# Binder variants for UPF0102 protein SAMN05216217_10669 from Gammaproteobacteria

Target: MTSHALGQLSERQACSLLQQAGLRLLARNYRCRLGELDLVMRDTDTVVFVEVRYRRSNRWGSAEESVDWRKRQRVVNAARHYLLTHPHLADQPCRFDVVAAAGNPEDPQNYRWIRDAFTSQ

Starting binder: MKRFLGMTREEALELALTILDEYKSGDYPESDDPDNPYAAVSTEEFKERLERKIRRQGFPDFKFPE

Here is the predicted structure of the unmutated complex.
Amino acid sequence: MTSHALGQLSERQACSLLQQAGLRLLARNYRCRLGELDLVMRDTDTVVFVEVRYRRSNRWGSAEESVDWRKRQRVVNAARHYLLTHPHLADQPCRFDVVAAAGNPEDPQNYRWIRDAFTSQ
Amino acid sequence: MKRFLGMTREEALELALTILDEYKSGDYPESDDPDNPYAAVSTEEFKERLERKIRRQGFPDFKFPE
Repeated sequence: MTSHALGQLSERQACSLLQQAGLRLLARNYRCRLGELDLVMRDTDTVVFVEVRYRRSNRWGSAEESVDWRKRQRVVNAARHYLLTHPHLADQPCRFDVVAAAGNPEDPQNYRWIRDAFTSQ
Repeated sequence: MKRFLGMTREEALELALTILDEYKSGDYPESDDPDNPYAAVSTEEFKERLERKIRRQGFPDFKFPE
């Protein structure tokens, strides 16, 4: 399975996991000039921006599970863009989550949902 | 409890100018939002909508440069 296909599968599985936990999908693959958002979800009144990370193997360590500073800034800027262009959400609380997966992307047990993984600061 | 992402005034201005440029060039994301700001009938209306949102986020005197 190609890297692209694995990314699409892991994003779909992450979305399903979050929906089973009660979150509602607002957007997938939101793109603007400032960056991209993998998933935008709603958890009751909170807007949740979710980054999905997949790795085939744990050989390479966990560096890819953390959002580096530059990528975090792009995600935060894209989230700001999203909120400013969706007026009914602009006053809602928000947070950034990570769904990290490794190994077989078809196995839901290989997924970890890290709530509030980073802040806009 | 998290505020609307903690923008500085400079960041808010840069974001607003980017969004305005996307609108003017037609290079903006598709939106399913019934209040889609890109559906504004004129650049002036679009600017007014965006100014209002930014003011609500803690910049009560925000206005696009002339």

All structures and outcomes here are computed predictions, and none has been tested experimentally.

## 1. E22Y and R56K

Once E22Y and R56K were introduced, predicted binding became far weaker. In the parent, E22 in the binder's first helix lay against target R33 and H81, hydrogen-bonding to the R33 backbone and to H81. Binder R56, in the second helix, formed a salt bridge with target D91. Lysine kept its charge, making the bulky, neutral tyrosine the likelier culprit, but the variant could not be placed reliably on the target.

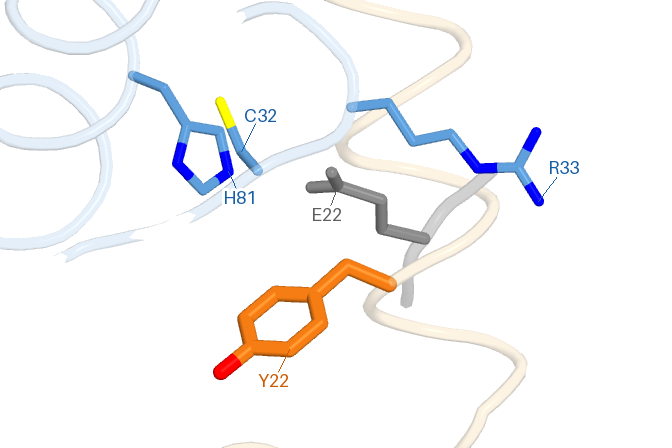
E22Y beside target C32, R33 and H81, with the old side chain gray, the new one orange and target residues blue. Throughout, dashed lines are the polar contacts of just the one model drawn; only those that persist from model to model count as bonds in the text.

## 2. L15Y and D33S

For L15Y with D33S, the predicted binding outlook was negative. L15, in the first helix, had fitted against target R80, H81 and L84, while loop residue D33 had touched target H86. Tyrosine may have been too large for that spot, though the modelled complex was too uncertain to tell.

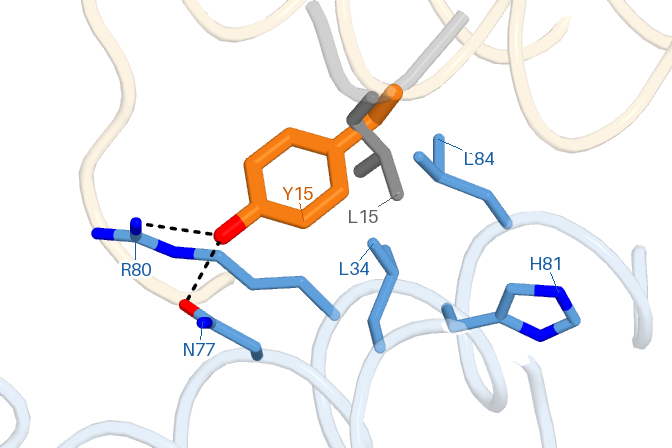
L15Y with target L34, N77, R80, H81 and L84.

## 3. M7R, E11N, Y38S and K53I

Engineered into the parent, M7R, E11N, Y38S and K53I loosened predicted binding. Binder M7 had rested on target R80, and E11 had paired with its charge. Y38 had covered target T85, and K53 had lain along target L84 and P87. Adding a positive charge near R80 while removing a negative one was plausibly unfavorable, but no dependable structure emerged to separate the changes.

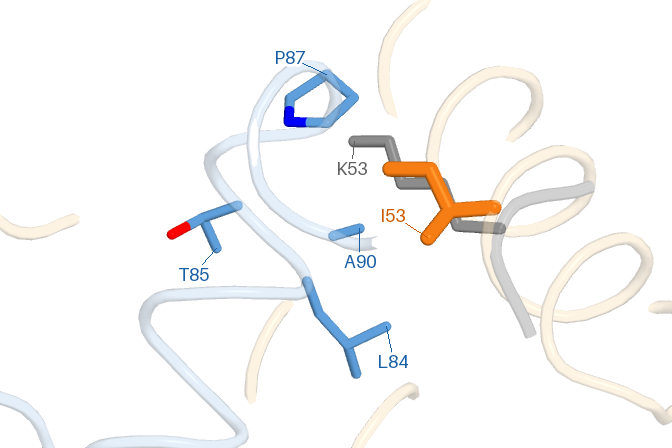
K53I with target L84, T85, P87 and A90.

## 4. D33A and K53T

Here D33A and K53T raised predicted binding, and the variant became the parent. Binder loop position 33 traded target H86 for target A27. T53, in the second helix, kept lysine's contacts with target L84 and P87, and binder Q57 settled against target A90. A compact, uncharged residue may have suited this nonpolar patch, although the loop change could equally explain the gain.

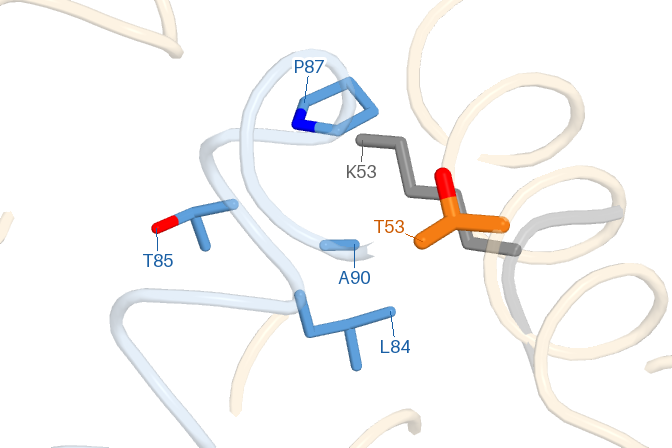
K53T with target L84, T85, P87 and A90.

## 5. L5D and S31T

With L5D and S31T, the modelled binder was neither tighter nor weaker, so the parent stayed. L5, in the N-terminal loop, had nestled among target A79, R80, C94, F96 and S120, with backbone hydrogen bonds to R80 and S120. Aspartate only grazed target R80 and Q121, but binder R3 reached target L83, perhaps compensating. Binder T31 preserved serine's contacts with target Y30 and the R28 backbone.

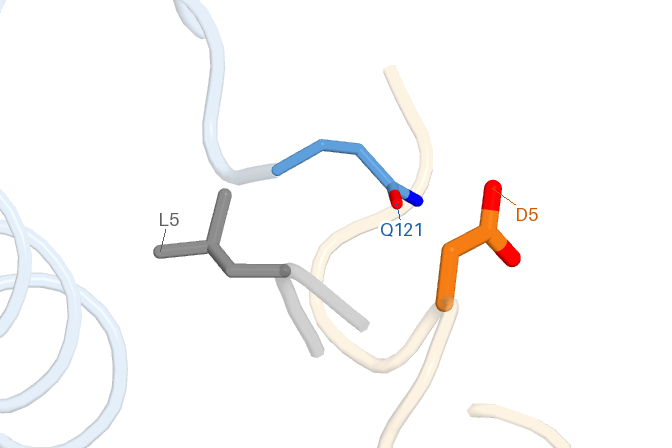
L5D near target Q121, with the old binder overlaid on the new pose.

## 6. E30D and Y38P

The predicted outlook for E30D with Y38P, both in the loop between the binder's helices, was neutral, and neither was kept. The shorter D30 lost E30's salt bridge and backbone hydrogen bond with target R31. Proline gave up Y38's contact with target T85, as did the neighboring binder P37. The contacts did not explain why these losses cost so little.

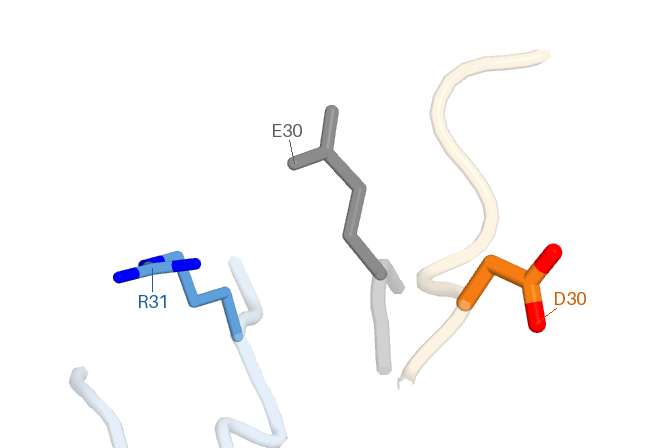
E30D beside target R31.

## 7. S25T and Q57W

Built into the parent, S25T and Q57W tightened predicted binding and were carried forward. T25, in the first helix, retained serine's hydrogen bond to target R33. W57, in the second helix, gave up glutamine's hydrogen bond to target D91, kept the one to the A90 backbone, and spread across target L83, L84 and A90. Covering those leucines was the likeliest source of the gain, which came even though binder E22 lost its bond to the target R33 backbone.

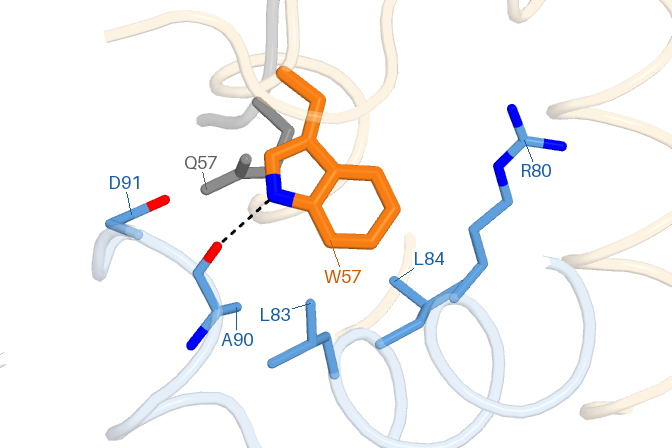
Q57W with target R80, L83, L84, A90 and D91.

## 8. D27E and D35G

The loop changes D27E and D35G lowered predicted binding. E27 kept the salt bridge to target R33 but no longer lay snugly against it. G35 lost aspartate's hydrogen bond to target H86, and binder S31 released the target R28 backbone. Either a longer side chain or a more flexible backbone could have unsettled the loop.

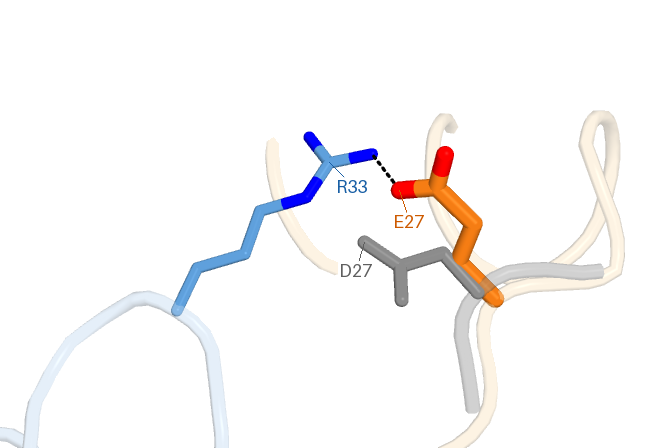
D27E beside target R33.

## 9. D21E, E22S, A33G and W57Y

Once D21E, E22S, A33G and W57Y were in place, the binder was predicted to be weaker. E21 lost the salt bridge to target R33, while S22 lost target H81 and only brushed R33. G33 left target A27. Y57 still covered target L83, L84 and A90 but lacked tryptophan's hydrogen bond. Binder L15 and T18 also slipped from target H81 and R33, respectively, suggesting a loosened first helix that new contacts from binder F4 and R56 did not offset.

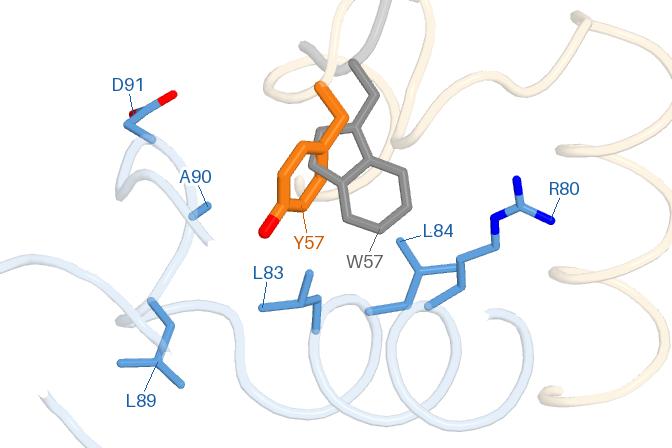
W57Y with target R80, L83, L84, L89, A90 and D91.

## 10. N36S and Y38P

With N36S and Y38P, the predicted outlook was unfavorable. Binder N36 had made no lasting contact, and serine just skimmed target H86. Positions 37 and 38 again left target T85, and binder D32 and I54 lost target R28 and L84, although binder R3 gained contacts. Since Y38P had been tolerated in variant 6, its cost, if any, seemed to depend on context.

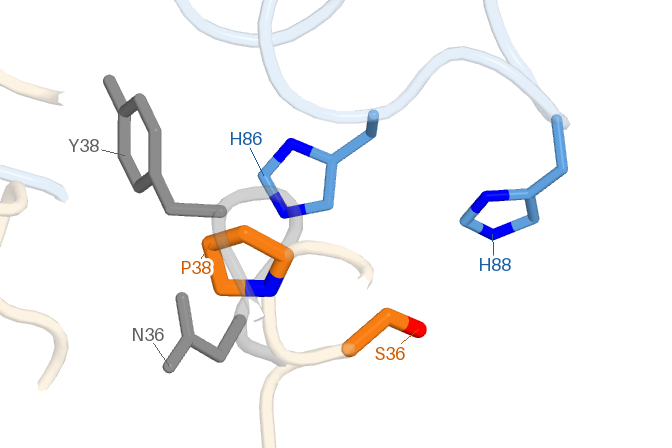
Y38P and N36S near target H86 and H88, with the old binder overlaid on the new pose.

## 11. R3A and F46L

Added to the parent, R3A and F46L strengthened predicted binding and were retained. Binder R3 had lacked a stable contact, whereas A3 hydrogen-bonded through its backbone to target R80. Removing a positive charge may have eased that approach. Position 46, in the second helix, had no persistent target contact before or after, so any effect was presumably indirect. Binder W57 also reached target R80, and E22 regained the target R33 backbone.

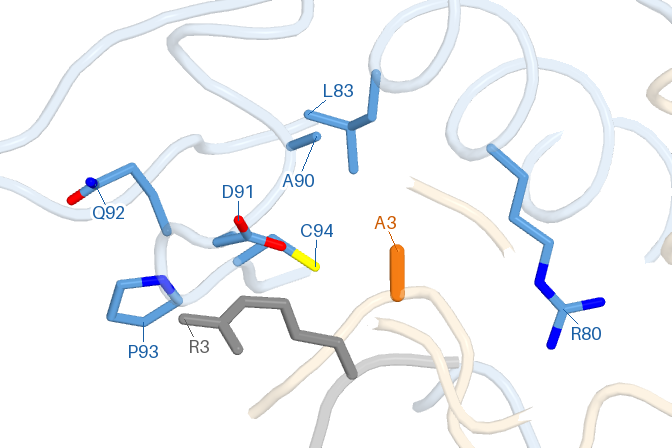
R3A with target R80, L83, A90, D91, Q92, P93 and C94.

## 12. E22L and L50I

Here E22L and L50I sharply lowered predicted binding. L22 still touched target R33 but could not reproduce glutamate's hydrogen bonds, and it lost target H81. Binder L15, T18 and I19 came away from target H81, R33 and T85, respectively. I50, in the second helix, stayed on target L84 as leucine had, which pointed to position 22 as the probable cause.

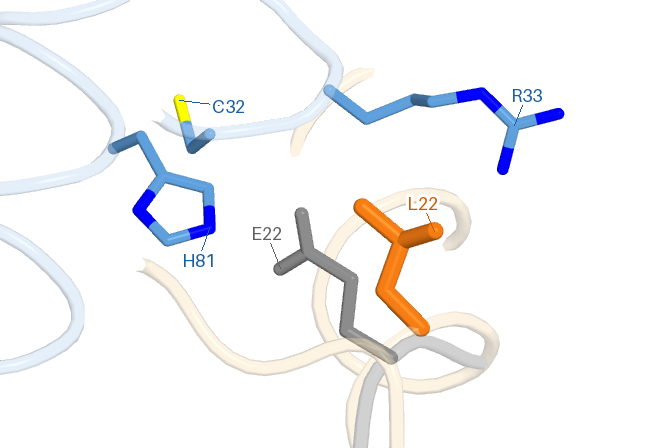
E22L with target C32, R33 and H81.

## 13. D35G, N36S, Y38M and I54L

Once D35G, N36S, Y38M and I54L were introduced, the modelled binder became tighter, giving a new parent. Position 35 had no regular contact before or after, and S36 only grazed target H86. M38 took over tyrosine's contact with target T85, and L54 took over isoleucine's with target L84. Binder D32 gained a salt bridge to target R31, while P37 left target T85. The loop may have settled more favorably, but no single change could be credited.

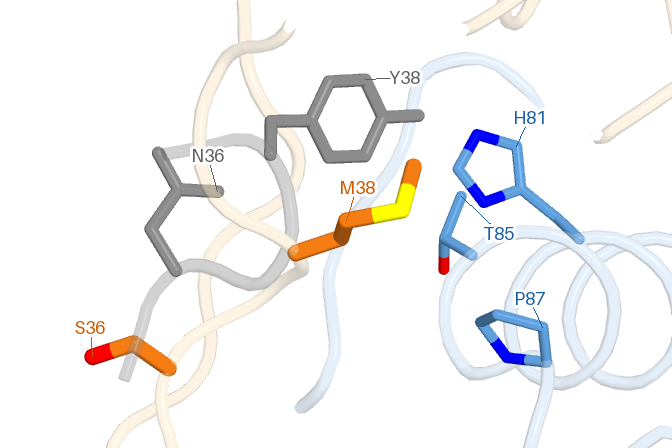
Y38M and N36S with target H81, T85 and P87.

## 14. E22K and M38L

The predicted outlook for E22K with M38L was strongly negative. K22 lost all of glutamate's contacts, as might be expected for a positive charge facing target R33. L38 remained on target T85, making the charge reversal the likelier cause. The binder's N-terminus also rearranged: M1 and K2 lost contacts, while L5 moved onto target A79, R80 and L83.

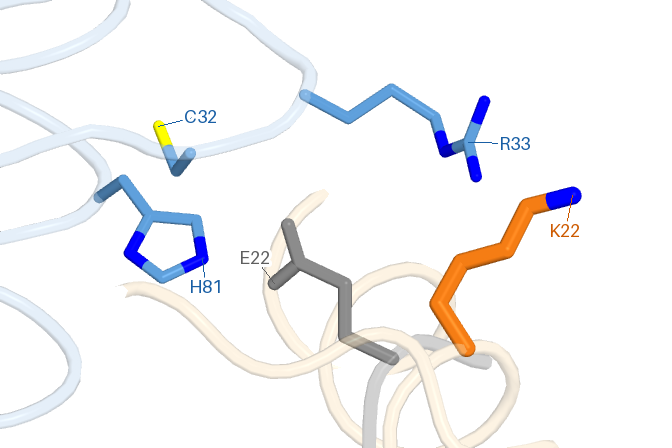
E22K with target C32, R33 and H81.

## 15. L5F and E22R

Engineered into the parent, L5F and E22R greatly loosened predicted binding. F5 kept leucine's backbone hydrogen bonds to target R80 and S120. R22 abandoned target R33 and H81 for target C32 and the R31 backbone, and binder T25 and D27 lost R33 too. Repulsion between the arginines may have broken up the whole polar cluster.

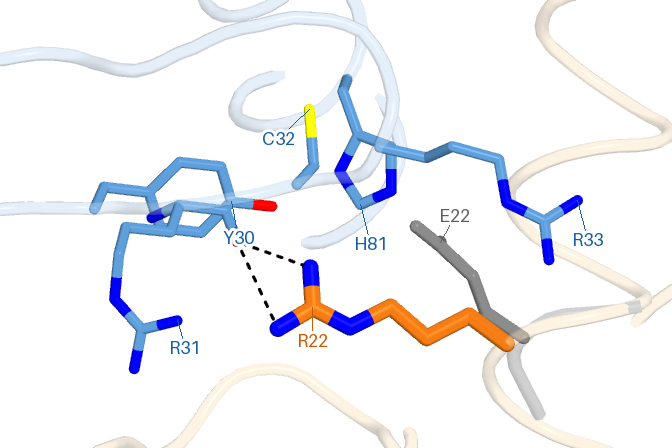
E22R with target Y30, R31, C32, R33 and H81.

## 16. F4G and E30D

Here F4G and E30D held predicted binding about steady and were not adopted. Binder position 4 only brushed target R80 with either residue, so the ring apparently contributed little. Unlike in variant 6, binder D30 preserved the salt bridge and backbone hydrogen bond with target R31.

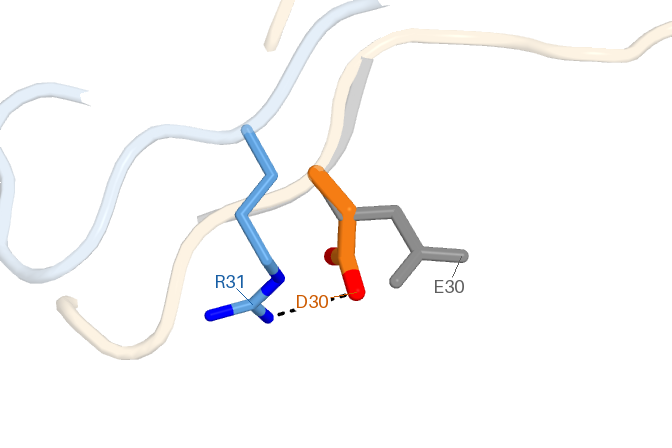
E30D beside target R31.

## 17. K2G and E22T

With K2G and E22T, the binder was predicted to be much weaker. G2 lost lysine's contacts with target Q92 and the D91 backbone. T22 made only glancing contact with target R33 and H81, and binder D27 no longer lay against R33. Threonine was probably too short to bridge those residues, though the loss at the N-terminus may have contributed.

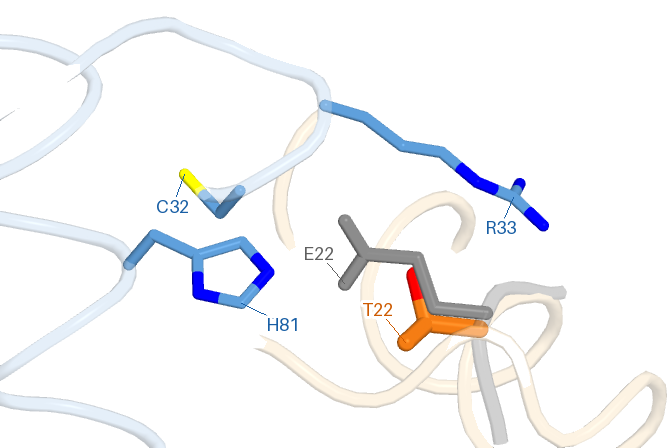
E22T with target C32, R33 and H81.

## 18. A3I and L5N

The predicted outlook for A3I with L5N was neutral, leaving the parent in place. Binder I3 kept alanine's backbone hydrogen bond and tucked in among target A79, R80, L83, C94 and F96. N5 kept leucine's backbone bonds and touched target Q121. The contacts did not reveal why this extra packing brought no net benefit.

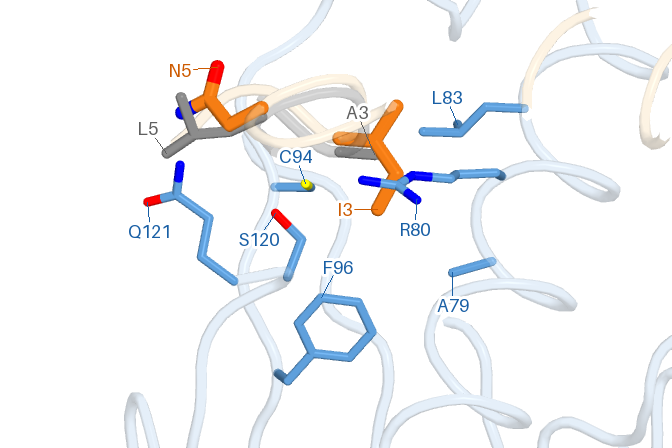
A3I and L5N with target A79, R80, L83, C94, F96, S120 and Q121.

## 19. S31T and A33D

Built into the parent, S31T and A33D left predicted binding about the same and were not kept. Binder T31 exchanged serine's contact with target Y30 for a hydrogen bond to the target R28 backbone. Binder D33 formed a salt bridge with R28, which alanine had scarcely touched. Binder D32, however, came close to the like-charged target E11, possibly cancelling the benefit.

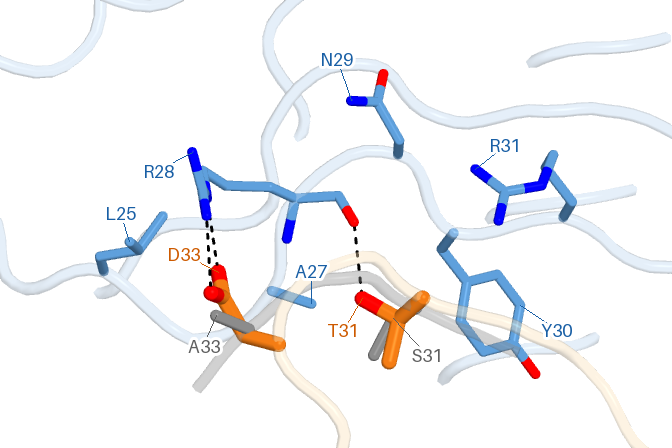
S31T and A33D with target L25, A27, R28, N29, Y30 and R31.

## What the predictions favor

The best design was variant 13, which had a confidently modelled interface and was predicted to bind far better than the start. It carried R3A, S25T, D33A, D35G, N36S, Y38M, F46L, K53T, I54L and Q57W.

Final binder: MKAFLGMTREEALELALTILDEYKTGDYPESDAPGSPMAAVSTEELKERLERTLRRWGFPDFKFPE

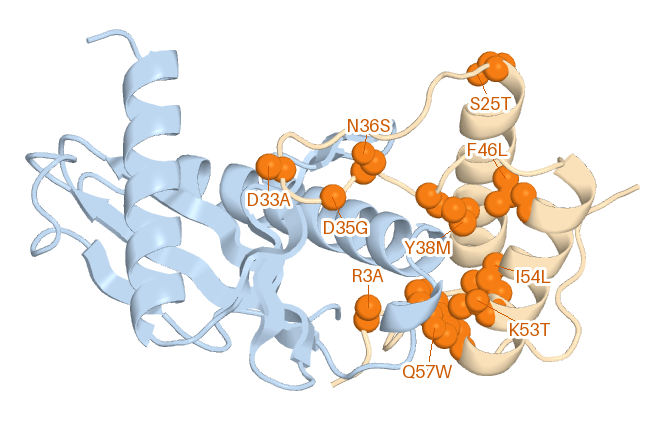
The final complex, with the target pale blue, the binder pale orange and side chains that differ from the start as orange spheres.

Around target R33 and H81, the predictions favored an acidic, hydrogen-bonding cluster: binder E22, supported by D21, D27 and a hydroxyl at position 25. Every variant that replaced E22 fared worse, usually much worse. Each carried other changes too, but the pattern suggested a need for glutamate's reach and charge together.

On the target helix bearing R80, L83, L84 and T85, the models favored nonpolar cover from binder L15, I19, M38, L50, L54 and W57, with a compact T53 alongside and R56 pairing with target D91.

The loops were more forgiving. Binder A3 and L5 held target R80 through their backbones, and positions 3 to 5 accepted varied side chains. Acidic residues at binder positions 30 and 32 suited target R31, but extra loop contacts did not reliably improve predicted binding.

The predictions argued most clearly against basic, hydrophobic or short residues at binder position 22. More tentatively, they disfavored lengthening D21 or D27, enlarging L15, and adding positive charge near target R80.